Antibody Fv mutations against a Nocardioides nitroreductase

The starting design is an antibody Fv that sits across helices and neighbouring loops of a nitroreductase/quinone reductase family protein from unclassified Nocardioides.

Target sequence: MAVFGHTPLTRLANRRLTRMVGRGRGPSFIRLLTVTGRRTGRPHTTPVVPVVRGADRWLVAAYGEVGWVRNARAAGVVTLSRGDTAETLRAVEVGPAEAVPVLRAYRALRPAGWVVRSHLAFGPRSSDAEIAAVAARHPVFRLVPR

Starting design: VH: QVQLVQSGAEVKKPGSSVKVSCKASGYTSIYDDAHWVRQAPGQGLEWIGYINPNFGMLEYNQKFKDKATITADESTNTAYMELSSLRSEDTAVYYCARLPFILKYWGQGTLVTVSS VL: DIQMTQSPSTLSASVGDRVTITCSASSSIEDVHWYQQKPGKAPKLLIYTTDNLESGVPARFSGSGSGTEFTLTISSLQPDDFATYYCHQTDDDPWTFGQGTKVEVK

Predicted starting complex, target first:
């Protein structure tokens, strides 16, 4: 799922954001995620905020197991793009040990983490064990070169 | 609850500039864009552009990119629009509007009159 | 730019009438928003994302449409409804409004 949730206004926000980022505009930390639809075979594109730590990147399913998550699992390969640049990456779902620090980093992103805080059932002082329990509801994918 | 208050009407001579302010109270969100919309006498609405300093966003309708300069002061929750090189056709009511992604809250409007 | 064309430009109606205003987009868009404006006042949001009624707006207002054709309907016109109505698209920059429809007393 997108940067914003699933209400009518947030769907409008996600559509506008998708068009802006597709033209290389809008917040610089946003990328478009394109994944082949597992049922349709057609590309599905949504705006996302990758978590970057050093040379590594991850995607967090802030809204849980939504369509892009199921498609990414089925395809194993995703495209990240912004404007005229695009890169195809393997999407590898990670276990709780790797997911915990990624979820912490995601929640702490300014300003993007502020959007999703109400959907992540942990706070800045939550223990690793508490966050690991949350990770079960919020799949995390590591993005690696093909 | 949410209130947008704009600066008062201005009468200006051709070639001068004007800076209109729009102070928001009662609601603050990092997703609120501050938009500017104009309405010439007896005419419809034209979108000028917007600013969101939290996301580093500033966009103009191409028609107005050389006429309008939009800024904001986050500490006072105030947006500004400066119109330069005023001409008589710049006479209009200028509205600020705020939203998450629609124009829900509107200021009262600022009449800018450009006459010699 | 996406041009938004309203019809009619002016509409004469009586209290109790069913009023329909149409808005045509020059290319396909997902949604329109509708505003009411009375003389000397700022526009007021009536309907957002095509068919969602804004809080405090009477239920006699409704919206519909898709693609390039959208409508605003007032099921039974009231004295307070004589005003100018604008459609608005926010799908693509620049954001554009229709030219307006003035609803006036017959």
């Amino acid at each position: 799922m997108a940067v914003f949730g699933h209400t009518p206004l947030t769907r409008l926000a996600n559509r506008r954001l998708t068009r802006m980022v597709g033209r290389g505009r809008g917040p610089s930390f946003i990328r478009l995620l394109t994944v082949t639809g597992r049922r349709t075979g057609r590309p599905h594109t949504t705006p996302v905020v990758p978590v970057v730590r050093g040379a590594d990147r991850w995607l967090v399913a802030a809204y849980g197991e939504v369509g892009w998550v199921r498609n990414a699992r089925a395809a194993g390969v995703v495209t990240l793009s912004r404007g005229d640049t695009a890169e195809t990456l393997r999407a590898v779902e990670v276990g709780p040990a790797e997911a915990v620090p990624v979820l912490r980093a995601y929640r702490a992103l300014r300003p993007a983490g502020w959007v999703v805080r109400s959907h992540l059932a942990f706070g800045p002082r939550s223990s690793d064990a508490e966050i690991a329990a949350v990770a079960a509801r919020h799949p995390v994918f590591r993005l690696v070169p093909r | 609850q949410v209130q947008l208050v704009q600066s008062g009407a201005e009468v200006k001579k051709p070639g001068s500039s004007v800076k209109v302010s729009c102070k928001a109270s009662g609601y603050t969100s990092i997703y609120d864009d501050a938009h500017w919309v104009r309405q010439a006498p007896g005419q419809g609405l034209e979108w000028i552009g917007y600013i969101n300093p939290n996301f580093g966003m500033l966009e103009y309708n191409q028609k107005f990119k050389d006429k309008a300069t939009i800024t904001a002061d986050e500490s006072t929750n105030t947006a500004y629009m400066e119109l330069s090189s005023l001409r008589s056709e710049d006479t209009a009511v200028y509205y600020c509007a705020r939203l998450p992604f629609i124009l829900k809250y509107w200021g009262q409007g600022t009449l800018v009159t450009v006459s010699s | 730019d996406i041009q938004m064309t309203q019809s009619p430009s002016t509409l004469s109606a009586s209290v109790g009438d069913r009023v329909t205003i149409t808005c045509s987009a020059s290319s396909s868009i997902e949604d329109v928003h509708w505003y009411q404006q009375k003389p000397g006042k700022a526009p007021k949001l009536l309907i957002y994302t095509t068919d969602n009624l804004e809080s405090g707006v009477p239920a006699r207002f409704s919206g519909s449409g898709s693609g390039t054709e959208f409508t605003l309907t007032i099921s039974s016109l009231q004295p307070d409804d004589f005003a100018t109505y604008y459609c608005h698209q926010t799908d693509d920059d620049p954001w554009t409004f229709g030219q307006g429809t003035k609803v006036e007393v017959k």

Every structure and binding outcome here is computed, not measured. Numbering runs sequentially along each chain; binder residues are marked VH or VL, and unmarked residues belong to the target.

One part of the interface is hydrophobic: VH Y31 lies against F4 and V115, VH F55 against P27, F29 and P111, and VH F101 against F4 and A13, while VH I102 and VL Y48 meet L9. The other is charged, with VL D31, VL D91, VL D92 and VL D93 facing R15, R16, R19, R23 and R25. This design is the first incumbent, the running best on which each candidate is built.

1. Q: What do VL Y48W, VL T49Y and VL D92Q do?
A: Predicted binding is greatly reduced. The original residues touch L9, touch L12 and pair with R23, respectively. Larger rings may crowd the helix while glutamine gives up a charge, but the candidate has no reliable pose to confirm this.

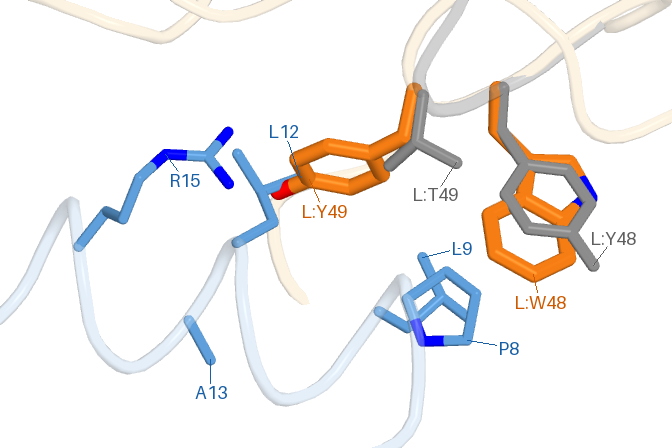
VL T49Y and VL Y48W overlaid on the incumbent's pose near P8, L9 and L12, with old side chains gray, new ones orange and target residues blue. Each close-up shows one of several predicted models, with close polar atoms joined by dashes; the discussion ignores those that don't recur across predictions.

2. Q: How do VH Y31F, VL Y48F and VL D91E fare?
A: The candidate ranks higher and becomes the incumbent. VH F31, in CDR-H1, still touches V115 but loses the hydrogen bond to its backbone and the F4 contact. Framework residue VL F48 stays on L9. In CDR-L3, VL E91 keeps the R15 salt bridge and trades its R19 contacts for packing against L12 and R15. Elsewhere, VH Y50 gains a hydrogen bond to R16. Glutamate's reach may help, though no mutation is isolated.

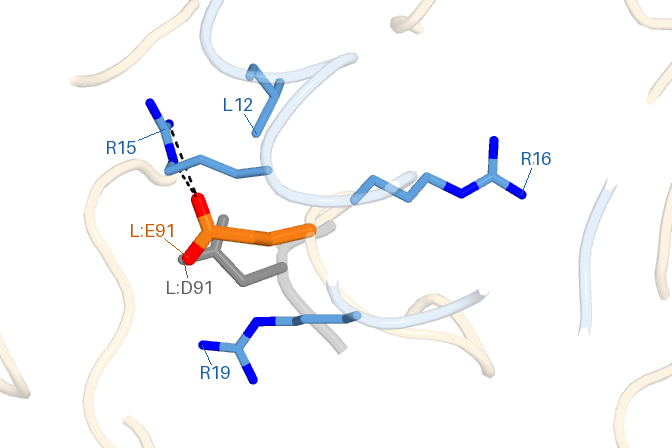
VL D91E beside L12, R15, R16 and R19.

3. Q: What follows from VH F101Y with VL D31E?
A: The pair is predicted to bind more weakly. In CDR-H3, VH Y101 keeps F4 and A13 but exchanges L9 for R16, and VH Y50 loses its hold on R16. VL E31, in CDR-L1, retains the R15 salt bridge and adds L12. The new hydroxyl may disturb the arrangement around R16.

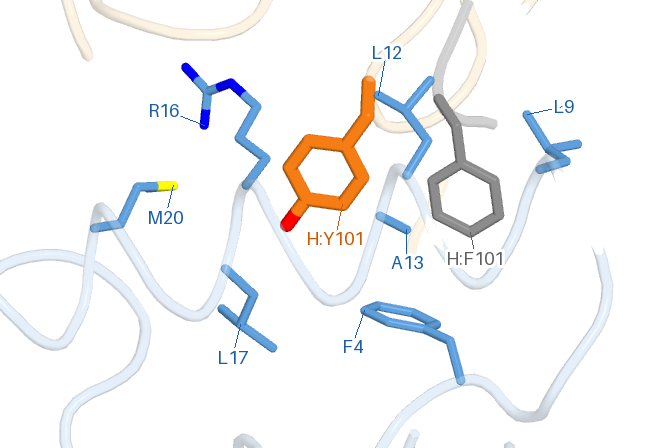
VH F101Y among F4, L9, A13 and R16.

4. Q: What about VH F31D, VH F101V and VL E91D?
A: The predicted effect is negative. VH D31 only grazes V115, VH V101 shifts from F4 and L9 toward L12 and R16, and VL D91 leaves L12 and R15 for R19. Placing a charge beside hydrophobic V115 and shortening the acid are both plausible costs.

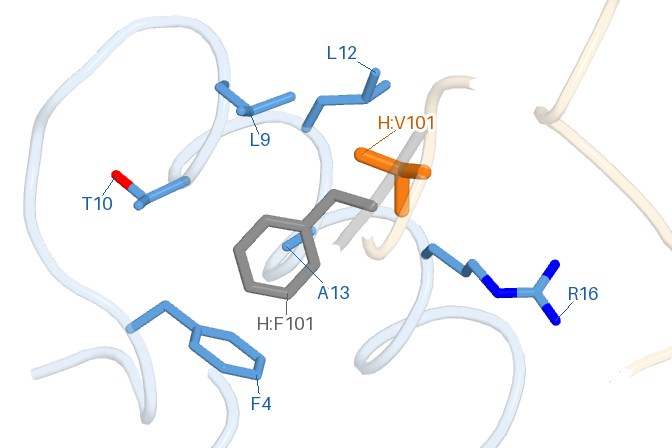
VH F101V near F4, L9, L12, A13 and R16.

5. Q: How does the Fv respond to VH F55Q and VH F101E?
A: It ranks far lower and cannot be placed with confidence. In the incumbent, VH F55 of CDR-H2 covers P111 and V115, and VH F101 covers F4, L9 and A13. Polar replacements probably suit these greasy surfaces poorly.

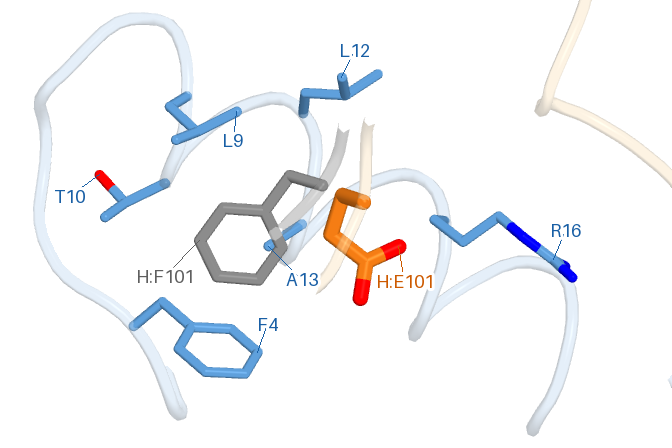
VH F101E beside F4, L9 and A13.

6. Q: What happens with VL I29L and VL E91G?
A: Predicted binding drops sharply. VL I29, in CDR-L1, only brushes R19, and leucine makes no lasting contact. VL G91 forms a backbone hydrogen bond to R19 but has no side chain to pair with R15 or rest on L12. That loss, or a looser loop, may be responsible.

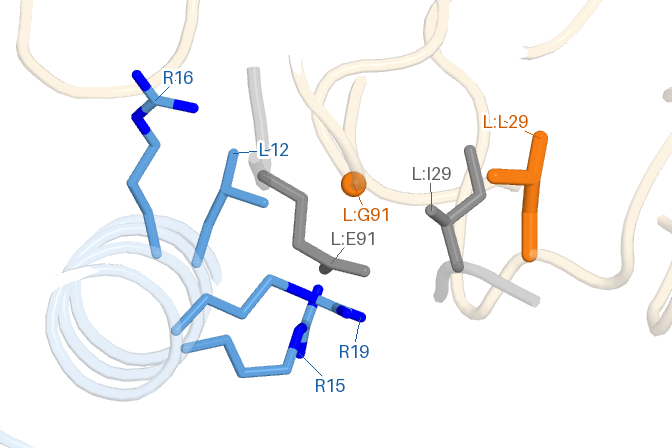
VL E91G and VL I29L with L12, R15 and R19.

7. Q: Where do VH F101Y and VL F48P lead?
A: The predicted effect is strongly negative. Both original rings touch L9, and no dependable pose emerges for their replacements. Proline removes an aromatic surface and could distort the framework, while tyrosine brings a hydroxyl to a hydrophobic patch.

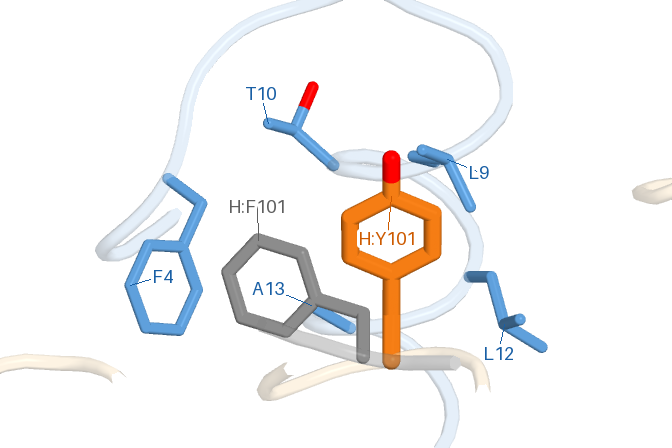
VH F101Y overlaid on the incumbent's pose near F4, L9 and A13.

8. Q: What about VH F101V with VL F48Y?
A: Predicted binding is improved, and both are carried forward. VH V101 keeps A13 and contacts L12 in place of F4 and L9, while VL Y48, the starting residue, stays against L9. A compact hydrophobe may fit this helix face well. Valine also appears in candidate 4, suggesting that its companions cause the decline there, but the gain here cannot be credited to valine alone.

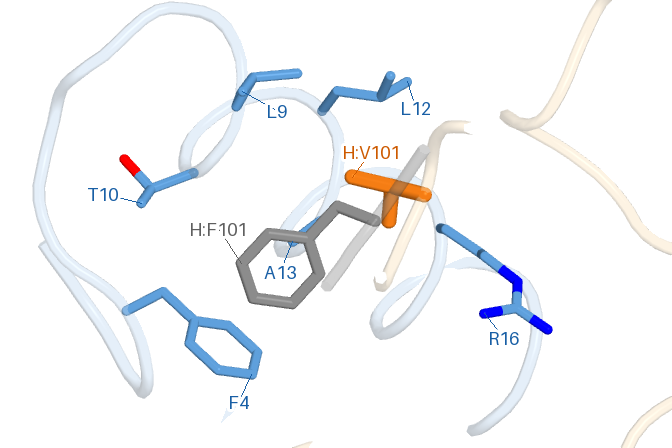
VH F101V with F4, L9, L12 and A13.

9. Q: How do VH F31Y, VH I102L and VL D31N compare with the incumbent?
A: They rank lower. VH Y31 regains its hydrogen bond to the V115 backbone, and VH L102 touches L9 as isoleucine does. VL N31, however, loses the R15 salt bridge, and VL E91 no longer packs against R15 or R19. The missing charge may outweigh the added hydrogen bond.

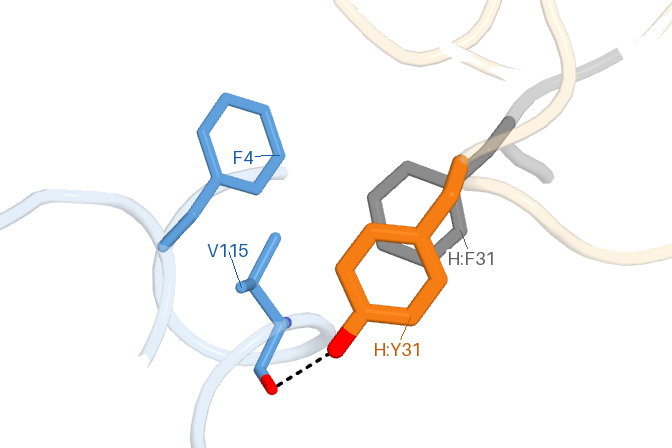
VH F31Y beside F4 and V115.

10. Q: What comes of VH E59D, VL D92F and VL D93E?
A: The candidate is predicted to bind much more weakly. VH D59, in CDR-H2, preserves a salt bridge to R25. VL F92 still leans on R19 but forfeits salt bridges to R19 and R23, and VL E93 scarcely meets R16, with which aspartate pairs. Lost charge pairing is the likely cause.

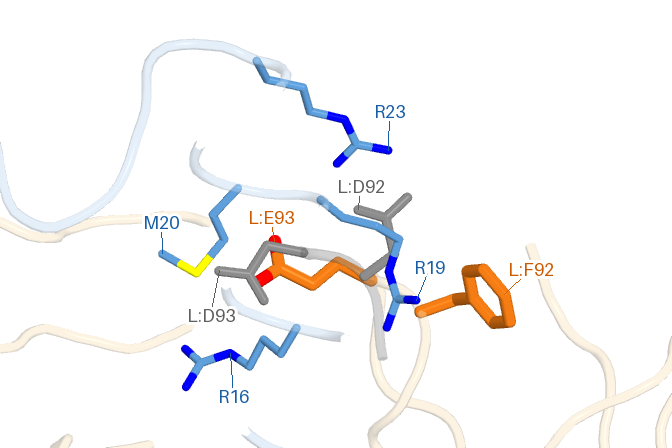
VL D93E and VL D92F near R16, R19, M20 and R23.

11. Q: What do VH F31M and VL E91Q change?
A: Predicted binding is reduced. VH M31 keeps V115 and adds F4, whereas VL Q91 retains only R19, losing L12 and the R15 salt bridge. Since glutamine is about the size of glutamate, charge probably matters here, although methionine may contribute.

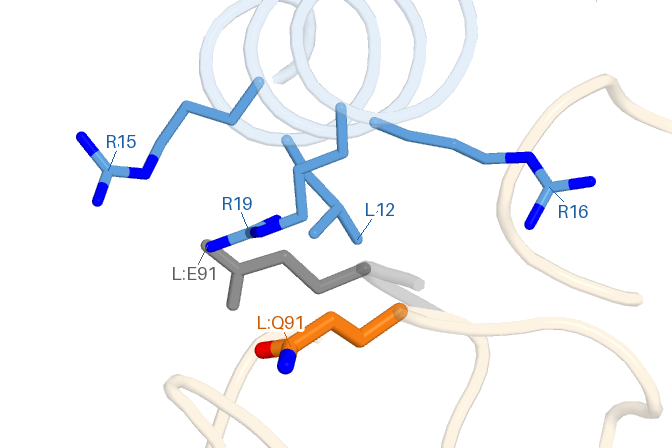
VL E91Q among L12, R15 and R19.

12. Q: How do VH L99G and VL W95Y fare?
A: The predicted effect is positive, and this candidate becomes the incumbent. In CDR-L3, VL Y95 hydrogen-bonds to R19, replacing tryptophan's packing against R16. VH position 99, in CDR-H3, has no persistent target contact before or after. VH E59 gains an R19 salt bridge and contact with M20, and VL H33 reaches L12, while VL E91 loses its packing on L12 and R15. The smaller residues may let their neighbours settle differently.

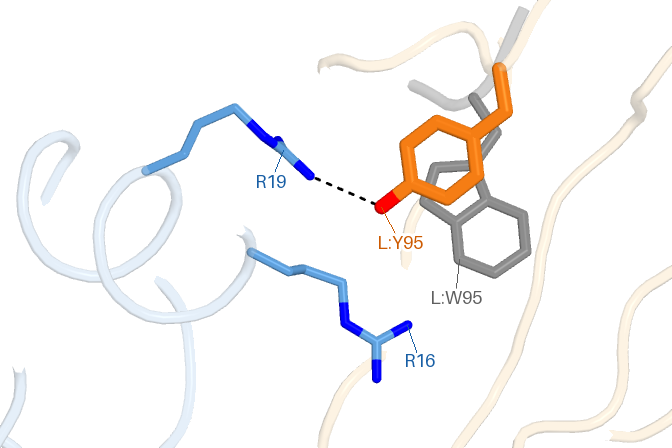
VL W95Y beside R16 and R19.

13. Q: What is the effect of VH F55K with VL D92Y?
A: The candidate ranks far lower, with no trustworthy pose. The mutations remove a ring lying against F4, P111 and V115 and an acid paired with R19 and R23. Making the binder more positive probably also works against it on an arginine-rich surface.

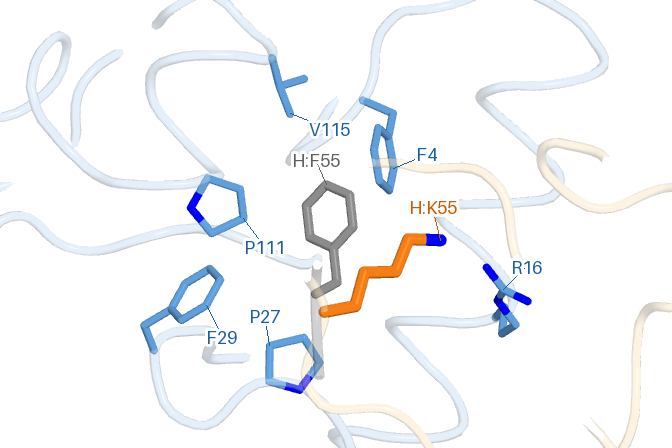
VH F55K overlaid on the incumbent's pose near F4, P111 and V115.

14. Q: What happens with VH F55I and VL Y48R?
A: Predicted binding is much weaker. VH I55 keeps P111 but loses F4 and V115, and VL R48 gives up L9 without finding a steady partner. VH E59 also loses R19 and M20. Isoleucine may be too small to span its patch, and arginine seems ill suited to L9.

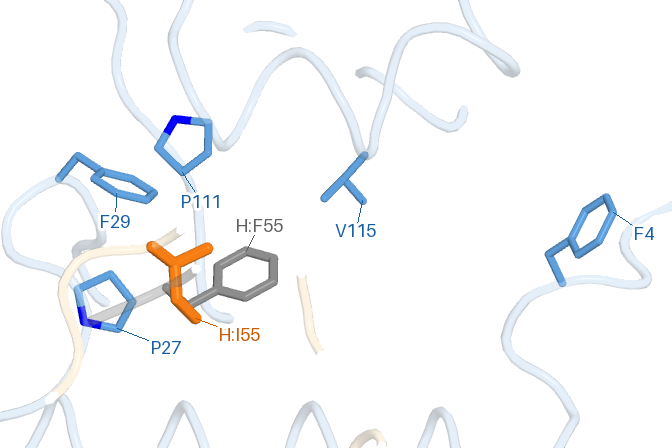
VH F55I with F4, P27, F29, P111 and V115.

The best design is candidate 12, which ranks far higher than the start and has a confidently predicted interface. It carries VH Y31F, VH L99G, VH F101V, VL D91E and VL W95Y.

Final design: VH: QVQLVQSGAEVKKPGSSVKVSCKASGYTSIFDDAHWVRQAPGQGLEWIGYINPNFGMLEYNQKFKDKATITADESTNTAYMELSSLRSEDTAVYYCARGPVILKYWGQGTLVTVSS VL: DIQMTQSPSTLSASVGDRVTITCSASSSIEDVHWYQQKPGKAPKLLIYTTDNLESGVPARFSGSGSGTEFTLTISSLQPDDFATYYCHQTEDDPYTFGQGTKVEVK

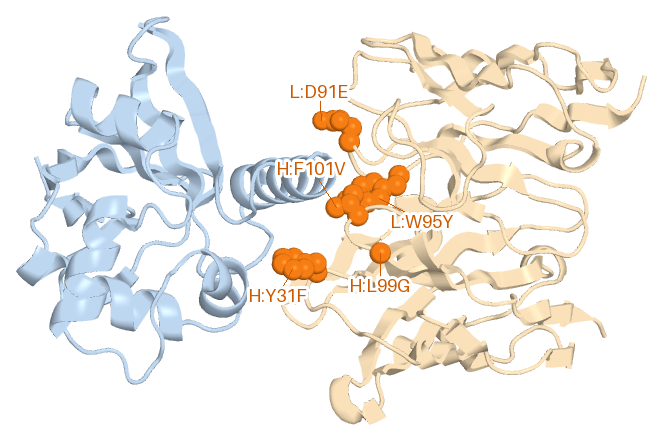
The whole final complex, with the target pale blue, the binder pale orange and side chains that differ from the start as orange spheres.

What does this target want from a binder? Because mutations come in groups, preferences at single positions are inferences. On the hydrophobic side, the predictions favor phenylalanines at VH 31 and VH 55 over the F4, P111 and V115 patch. Along the helix bearing L9, L12 and A13, they favor nonpolar VH V101 and VH I102 together with aromatic VL Y48.

Around the arginines, they favor acids: VL D31 and VL E91 for R15, VH D33 for R16, VH E59 for R19, and VL D92 and VL D93 for R19 and R23. VL Y95, introduced alongside VH G99, adds a hydrogen bond to R19. They argue against neutralizing the VL acids, putting charges on the hydrophobic patches, and placing proline or extra bulk around VL 48 and VL 49.